Client: My target is an Immunity 53 family protein from Xanthocytophaga, possibly one domain of it: MNVLKWLEDWYANECNGDWEHGFGIKIETLDNPVWNVTIDLEETALEDVVIPYQYFEKQEGDFYGFKIENKQYNAFGDPSKLEFLLLNFQKIVEDTIRGPEM

My starting design is a 77-residue minibinder: MSSEEIERIGRELLDRFIAGETSPEELIDTVLSLESPLRILRMIYFALLAEPDRFPDEERRQELMRRTNEAMRRARQ

Computed backbone of the complex, before any changes:
């Protein structure tokens, strides 16, 4: 299943008649340029997850960073990173629900 | 310069800046003298953006963000 369909399903599942009135998903571009992804985590399975800020640049211009803090996933990456930032979120959700393997 | 060296240098520069040991201008001048300035500038800029609570002086944080962003733009042409 591609990550975009997965994200649609995740969002639809979090919508319960209440959550979607205060919380949501934001995907935008910033002037650096970067993709910037913000996903509210209140009342989701990730509500208590905290991941400190991490930054990676494997080679020049190939970079991303993310954190989970204050019940929010915040991620950014170079213009080629939108799918990756969503895949990164999907992995965190799936790891949280199933737990890490031994 | 390796990614590990870039990370160490960027972290050290930010730590000294947070401690008040360098000005925004001094930090940028130091980075521009190094072998891989653009990678260090990006690391610094996004740390400033992502971790505002690490920086007790908001005016100094904003000034460094401005200077770093300007330096990144000039380096890309």
């Amino acid at each position: 299943m591609n990550v975009l369909k997965w994200l649609e399903d995740w969002y639809a599942n979090e919508c319960n008649g209440d959550w979607e009135h205060g919380f949501g998903i934001k995907i935008e571009t910033l002037d650096n340029p970067v993709w910037n992804v913000t996903i509210d985590l209140e009342e989701t399975a990730l509500e208590d997850v905290v991941i400190p800020y991490q930054y990676f640049e494997k080679q020049e211009g190939d970079f991303y960073g993310f954190k989970i803090e204050n019940k929010q996933y915040n991620a950014f990456g170079d213009p080629s990173k939108l799918e990756f930032l969503l895949l990164n979120f999907q992995k965190i959700v799936e790891d949280t629900i199933r737990g890490p393997e031994m | 310069m390796s990614s590990e060296e870039i990370e160490r240098i960027g972290r050290e520069l930010l730590d000294r800046f947070i401690a008040g040991e360098t000005s925004p201008e001094e930090l940028i001048d130091t980075v521009l003298s190094l072998e891989s300035p653009l990678r260090i500038l990006r690391m610094i800029y996004f740390a400033l953006l992502a971790e505002p609570d690490r920086f007790p002086d908001e005016e100094r944080r904003q000034e460094l963000m401005r200077r770093t962003n300007e330096a990144m733009r000039r380096a890309r042409q």

Where do they meet?

Consultant: The target's strands present aromatic Tyr53, Tyr55, Phe63 and Phe76 alongside charged Glu57 and Lys67, with Asp31 and Asn32 on a loop. The binder lays helix 3 across this surface, while helix 4 reaches the loop. All structures and outcomes here are computed predictions, not laboratory measurements.

Client: What does Arg42Glu, in the binder's helix 3, do?

Consultant: It brings a large predicted loss. Arg42 forms a salt bridge with target Glu57 and rests against Phe63, whereas the mutant cannot be placed reliably. Glutamate probably repels the acid that arginine attracts.

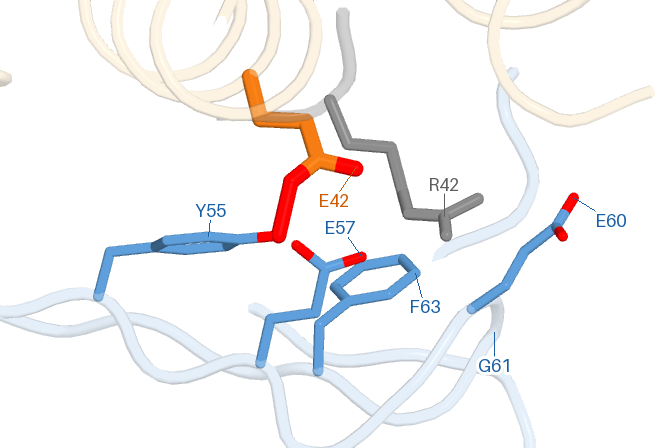
Arg42Glu is shown near target Glu57 and Phe63, with the old side chain gray, the new one orange and target residues blue. Only one of the repeated predictions is pictured each time, with dashes for its possible hydrogen bonds; the text follows the consensus of the predictions, so the two can differ.

Client: And Ala50Met, further along that helix?

Consultant: The modelled interface improves, making this the best design so far. Methionine keeps alanine's contact with target Tyr53 and backbone hydrogen bond to Lys67, and adds packing against Phe66, Lys67, Asn74 and Phe76. Its flexible, nonpolar chain seems to fill space that alanine leaves empty.

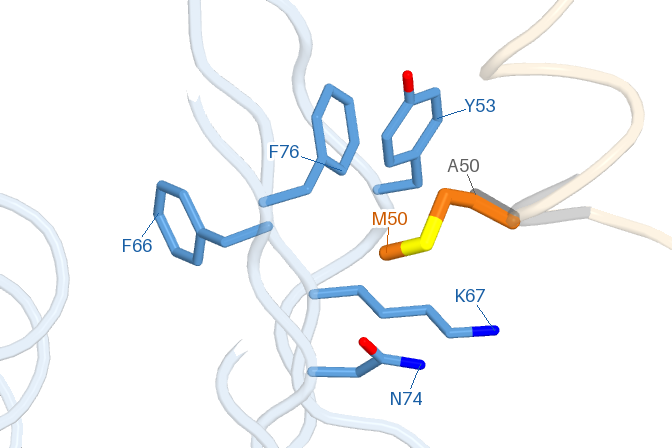
Ala50Met is shown with target Tyr53, Phe66, Lys67, Asn74 and Phe76.

Client: What about Glu7Phe, Phe46Met and Glu51Asp together?

Consultant: That mutant is expected to be a much weaker binder. Phe7, in helix 1, gains packing against target Tyr55 and Phe56. However, position 46 in helix 3 trades target Asn32, Val34 and Phe63 for Tyr55, and loop residue 51 leaves target Tyr53 and sits near the like-charged Glu69. Binder Arg42 also loses its salt bridge. No single swap can be blamed.

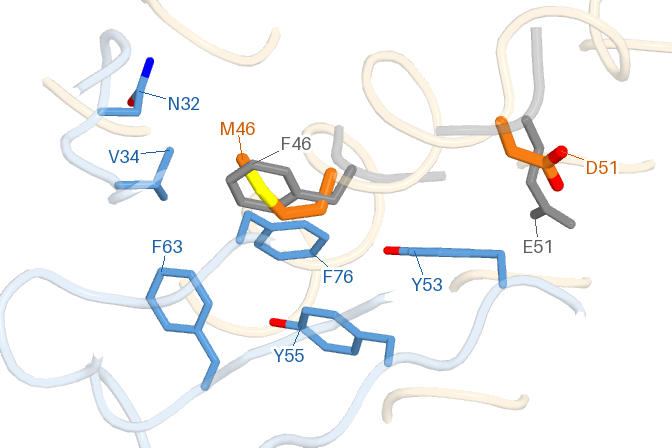
Phe46Met and Glu51Asp appear with target Val34, Tyr53, Tyr55, Phe63 and Phe76.

Client: How does Ser3Glu in helix 1 fare?

Consultant: The prediction is essentially unchanged, so it is not kept. Serine hydrogen bonds to the backbone of target Glu57, while glutamate only grazes Glu57 and Lys58. That bond appears dispensable here.

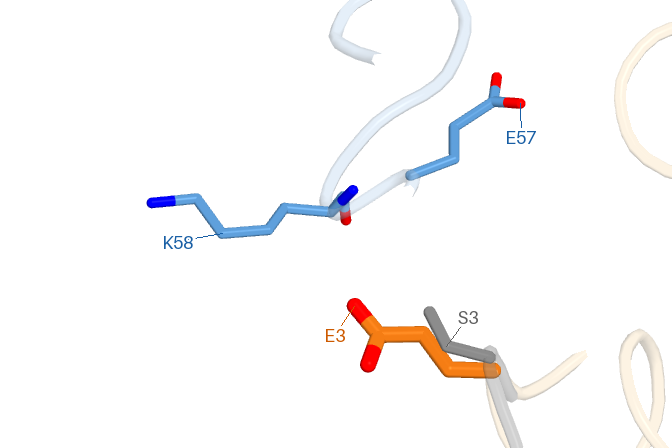
Ser3Glu is drawn with target Glu57 and Lys58.

Client: Suppose Ser3Glu comes with Glu7Lys and Ala47Phe?

Consultant: That gives a predicted gain, and all three are carried forward. Glu3 now makes serine's hydrogen bond to target Glu57 and packs there too. Lys7 lies against target Tyr55 and bonds to its backbone, and Phe47 in helix 3 meets target Tyr53, where their predecessors hardly made contact. Since Ser3Glu alone changes little, better coverage of these tyrosines is a plausible cause, though neither swap is isolated.

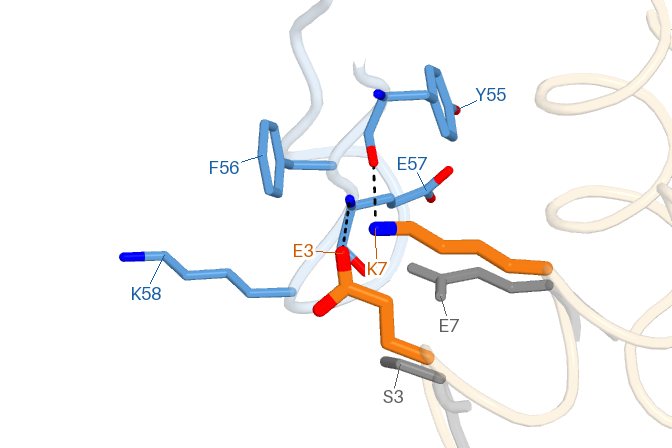
Ser3Glu and Glu7Lys appear with target Tyr55, Phe56, Glu57 and Lys58.

Client: What happens with Leu49Arg in helix 3?

Consultant: It is predicted to be tolerated, without benefit, and is set aside. Leucine has no persistent target contact, while arginine hydrogen bonds to target Asn36. Such a bond may only replace one made with water.

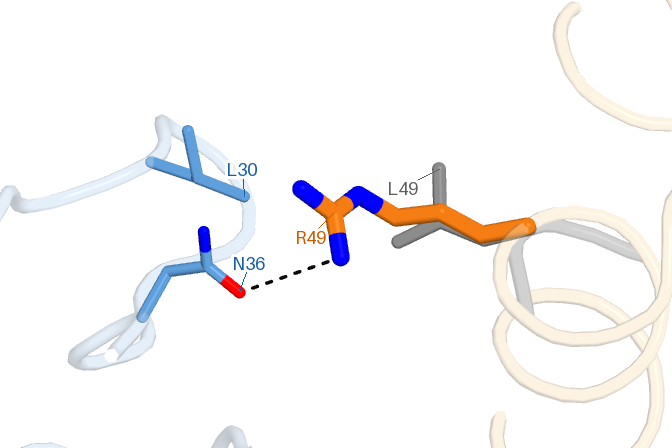
Leu49Arg is shown with target Leu30 and Asn36.

Client: And Glu59Gly in the binder's helix 4?

Consultant: The modelled interface holds level, and Glu59 stays. Neither residue consistently touches the target, which fits the outcome.

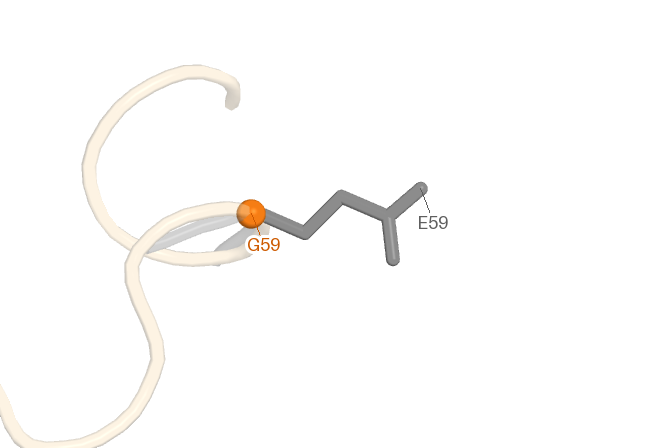
Glu59Gly is shown with no target residue close enough to draw.

Client: What does Phe46Met do alone?

Consultant: It produces a predicted loss. In the best design so far, Phe46 spans target Asn32, Val34, Tyr55, Phe63 and Phe76, and methionine lets go of Asn32 and Phe63. Being hydrophobic is apparently not enough, as a broad ring probably covers this aromatic patch better than a thin chain.

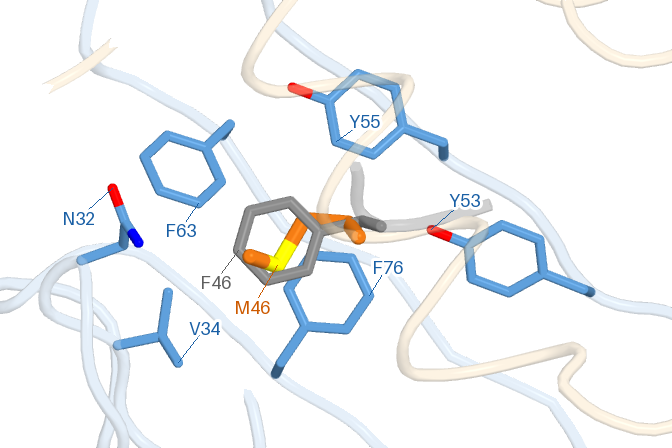
Phe46Met appears among target Asn32, Val34, Tyr55, Phe63 and Phe76.

Client: How about Arg39Trp, Phe46Tyr and Arg76His?

Consultant: The modelled interface deteriorates sharply. Trp39 in helix 3 still hydrogen bonds to target Glu57 but cannot form arginine's salt bridge. His76 in helix 4 loses the bond to the backbone of target Asn32. Tyr46 keeps phenylalanine's packing partners, so the lost polar links are suspects, although its added hydroxyl may also carry a cost.

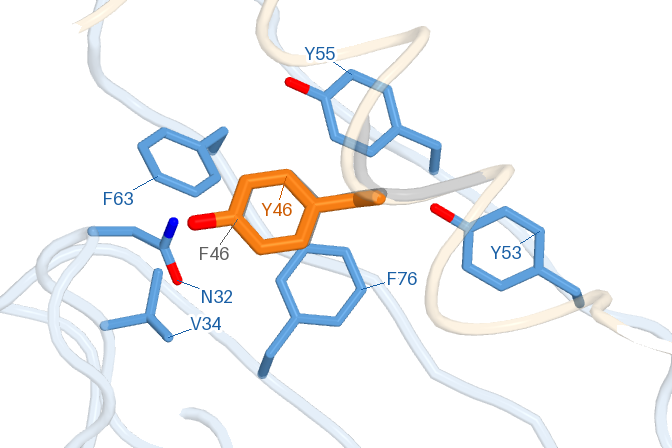
Phe46Tyr is drawn with target Asn32, Val34, Tyr55, Phe63 and Phe76.

Client: And Glu3Asp, Tyr45Lys and Phe47Leu?

Consultant: They are predicted to be very damaging, leaving no dependable bound arrangement. Beforehand, Glu3 bonds to target Glu57, while Tyr45 and Phe47 in helix 3 rest on target Asn32 and Tyr53, respectively. Shortening the acid and removing both rings may loosen these supports together.

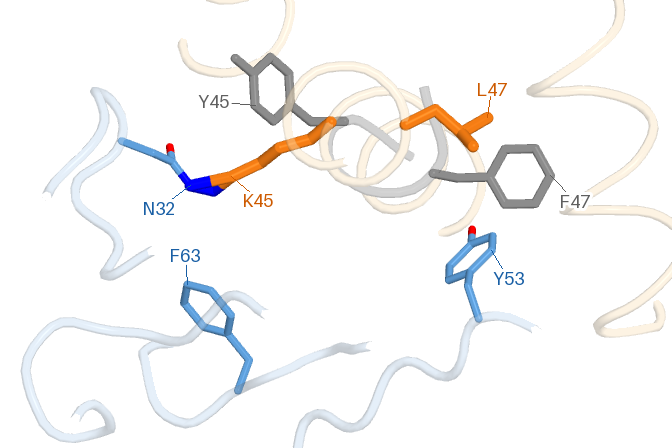
Tyr45Lys and Phe47Leu are shown with target Asn32, Tyr53 and Phe63.

Client: What of Met43Tyr, Leu48Ala and Leu49Arg, all in helix 3?

Consultant: This mutant is expected to be a stronger binder and becomes the best design so far. Tyr43 replaces methionine against target Tyr55, position 48 remains without a steady contact, and Arg49 bonds to target Asn36. Meanwhile, binder Phe47 and Arg76 lose their contacts. Leu49Arg alone changes little, so the other swaps or the combination presumably matter. Ring against ring packing at 43 could help, but the contacts do not settle it.

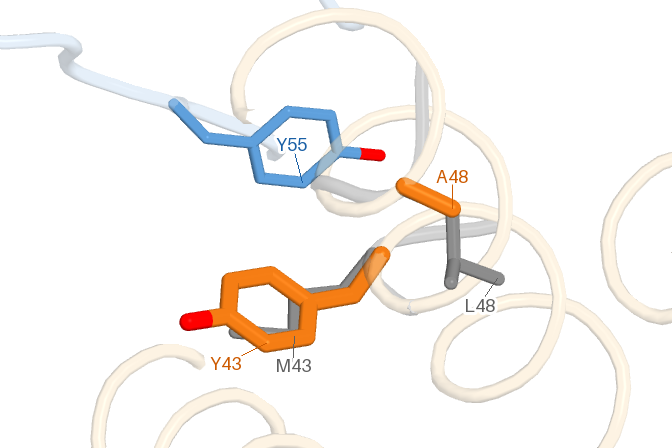
Met43Tyr and Leu48Ala appear with target Tyr55.

Client: What follows from Phe46Lys?

Consultant: A large predicted loss. Lysine hydrogen bonds to target Asn32 and still touches Tyr55 and Phe76, but gives up Val34 and Phe63. Binder Asn69 also loses its bonds to target Asp31 and Asn32. The new bond seemingly cannot repay lost packing and a charge in nonpolar surroundings.

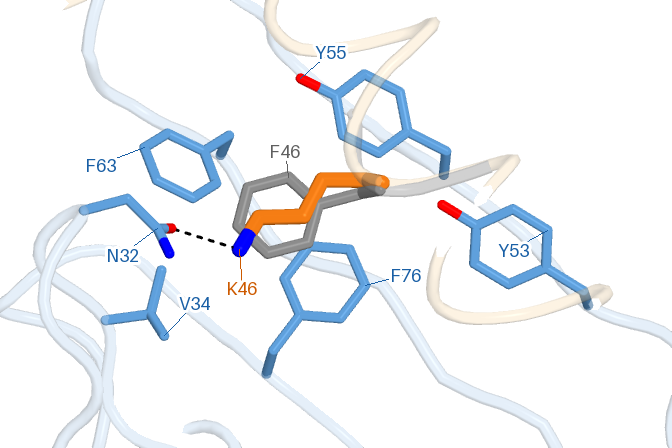
Phe46Lys is shown among target Asn32, Val34, Tyr55, Phe63 and Phe76.

Client: And Glu51Phe, in the loop after helix 3?

Consultant: The modelled interface deteriorates. Phenylalanine keeps contact with target Tyr53 and leans on Lys67, but cannot make glutamate's salt bridge to that lysine. The bridge seems worth more than relief from the nearby negative charge of target Glu69.

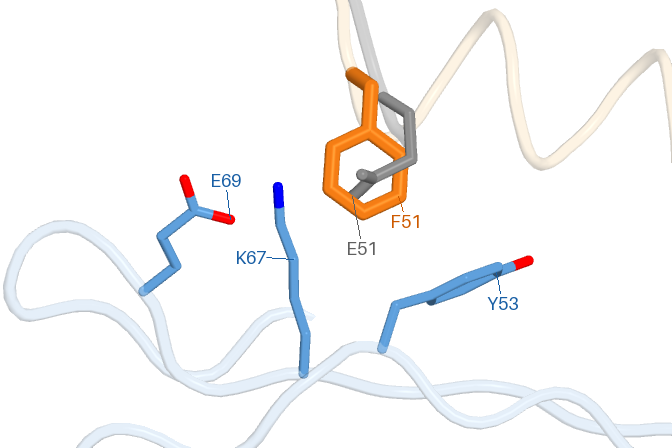
Glu51Phe is drawn with target Tyr53, Lys67 and Glu69.

Client: How do Lys7Phe, Met50Trp and Glu51Ile fare?

Consultant: Together they are expected to make a far weaker binder. Phe7 adds packing against target Phe56 but loses the backbone bond to Tyr55. Trp50, despite its size, drops target Phe66, and Ile51 forfeits the salt bridge to target Lys67. Extra hydrophobic bulk appears a poor exchange for these specific contacts.

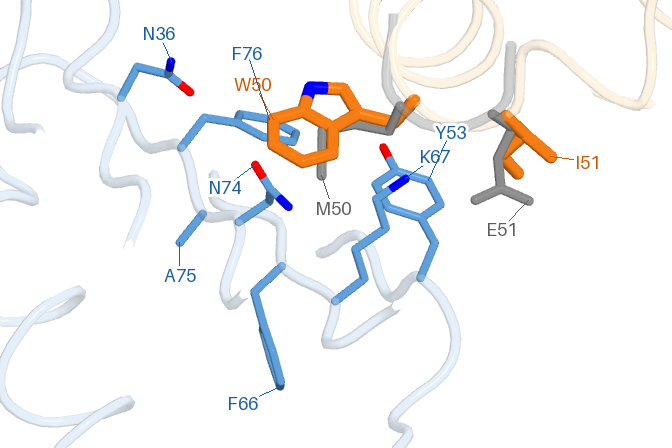
Met50Trp and Glu51Ile appear with target Tyr53, Phe66, Lys67 and Phe76.

Client: What about Lys7Val, Arg42Lys and Met50Lys?

Consultant: The predicted loss is large. Val7 only brushes target Tyr55, losing the backbone bond. Lys42 keeps the salt bridge to target Glu57 but no longer packs against it. Lys50 gains hydrogen bonds to target Asn36 and Asn74 while shedding packing against Phe66, Lys67 and Asn74. Thinner packing at all three positions may be responsible.

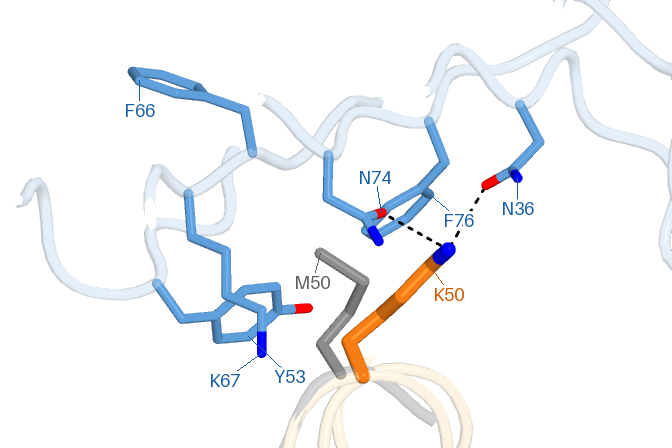
Met50Lys is shown with target Asn36, Tyr53, Phe66, Asn74 and Phe76.

Client: And Arg39Lys, Arg42Tyr and Phe46Tyr?

Consultant: This set is predicted to be severely damaging. Lys39 retains the salt bridge to target Glu57 but loses the backbone bond and the Gln59 contact. Tyr42 trades its bridge for a bond to the backbone of target Asn32. Tyr46 also bonds to Asn32, leaving target Tyr55 and Phe63. Links to the target's loop apparently cannot replace the hold on its strands.

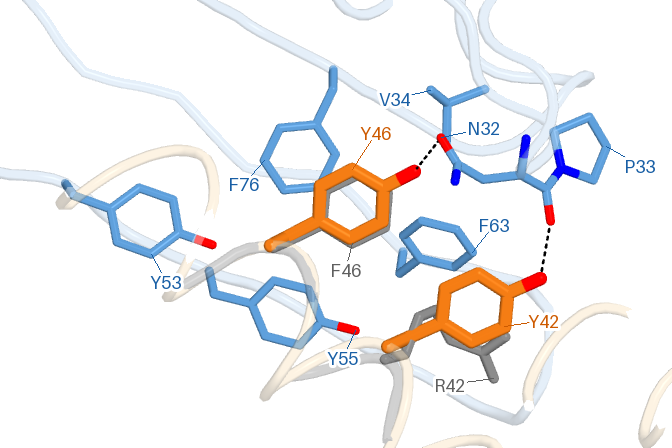
Phe46Tyr and Arg42Tyr are drawn with target Asn32, Val34, Tyr55 and Phe63.

Client: What do Glu3Met, Phe46Ile and Arg49Lys do?

Consultant: The modelled interface deteriorates greatly. Met3 keeps its packing but loses the backbone bond to target Glu57. Ile46 reaches only target Phe63 and Phe76, and Lys49 exchanges the bond to target Asn36 for contact with Leu30. Short, branched isoleucine probably covers too little, though its share is unknown.

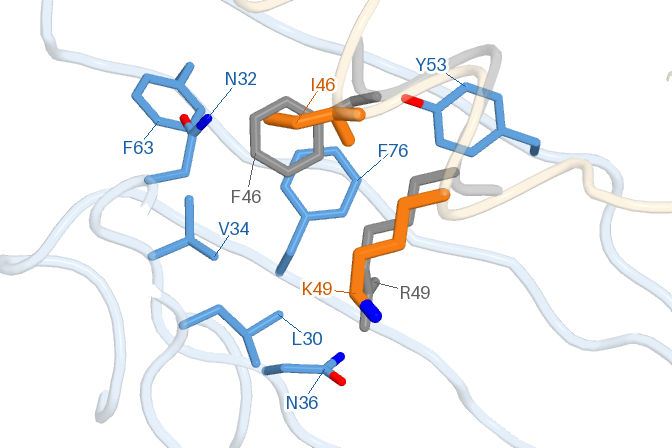
Phe46Ile and Arg49Lys appear with target Leu30, Asn36, Phe63 and Phe76.

Client: How about Glu3Arg, Tyr43Lys and Phe46Glu?

Consultant: That mutant is expected to be a weaker binder. Arg3 shifts from target Glu57 to Lys58, Lys43 still rests on target Tyr55, and Glu46 retains only target Phe76. Binder Lys7 also loses its hold on Tyr55. New bonds from binder Arg42 to target Asn32 may compensate partly, but the contacts do not really explain why this loss is milder than that of Phe46Lys.

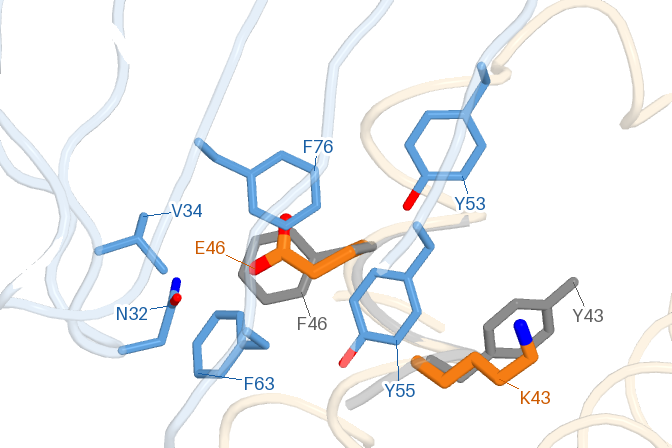
Phe46Glu and Tyr43Lys are shown with target Asn32, Tyr55, Phe63 and Phe76.

Client: Which design is best overall?

Consultant: The one carrying Ser3Glu, Glu7Lys, Met43Tyr, Ala47Phe, Leu48Ala, Leu49Arg and Ala50Met. It shows a large predicted gain over the start, with a confidently modelled interface. Its sequence is: MSEEEIKRIGRELLDRFIAGETSPEELIDTVLSLESPLRILRYIYFFARMEPDRFPDEERRQELMRRTNEAMRRARQ

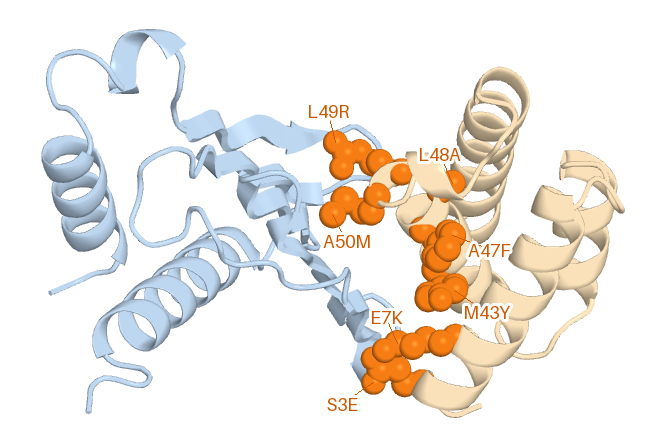
The final complex shows the target in pale blue and the binder in pale orange, with changed side chains as orange spheres.

Client: So what does this target want from a binder?

Consultant: The predictions favor a helix with a nonpolar center: phenylalanine at 46 over target Val34, Tyr55, Phe63 and Phe76, and flexible methionine at 50 reaching target Tyr53 and Phe66. Around it they favor complementary charges, with arginines at 39 and 42 facing target Glu57, and glutamate at 51 facing target Lys67. Single swaps support the choices at 42, 46, 50 and 51, while the case for 39 rests on combinations.

Binder Glu3, Lys7 and Tyr43 line the target strand from Tyr55 to Glu57, and binder Tyr45 and Asn69 hold the target's Asn32 loop, though their individual worth is uncertain. The predictions argue against an acid at 42, replacing Phe46, or trading salt bridges for hydrophobic bulk, and they give little reward for new hydrogen bonds that come at the expense of packing.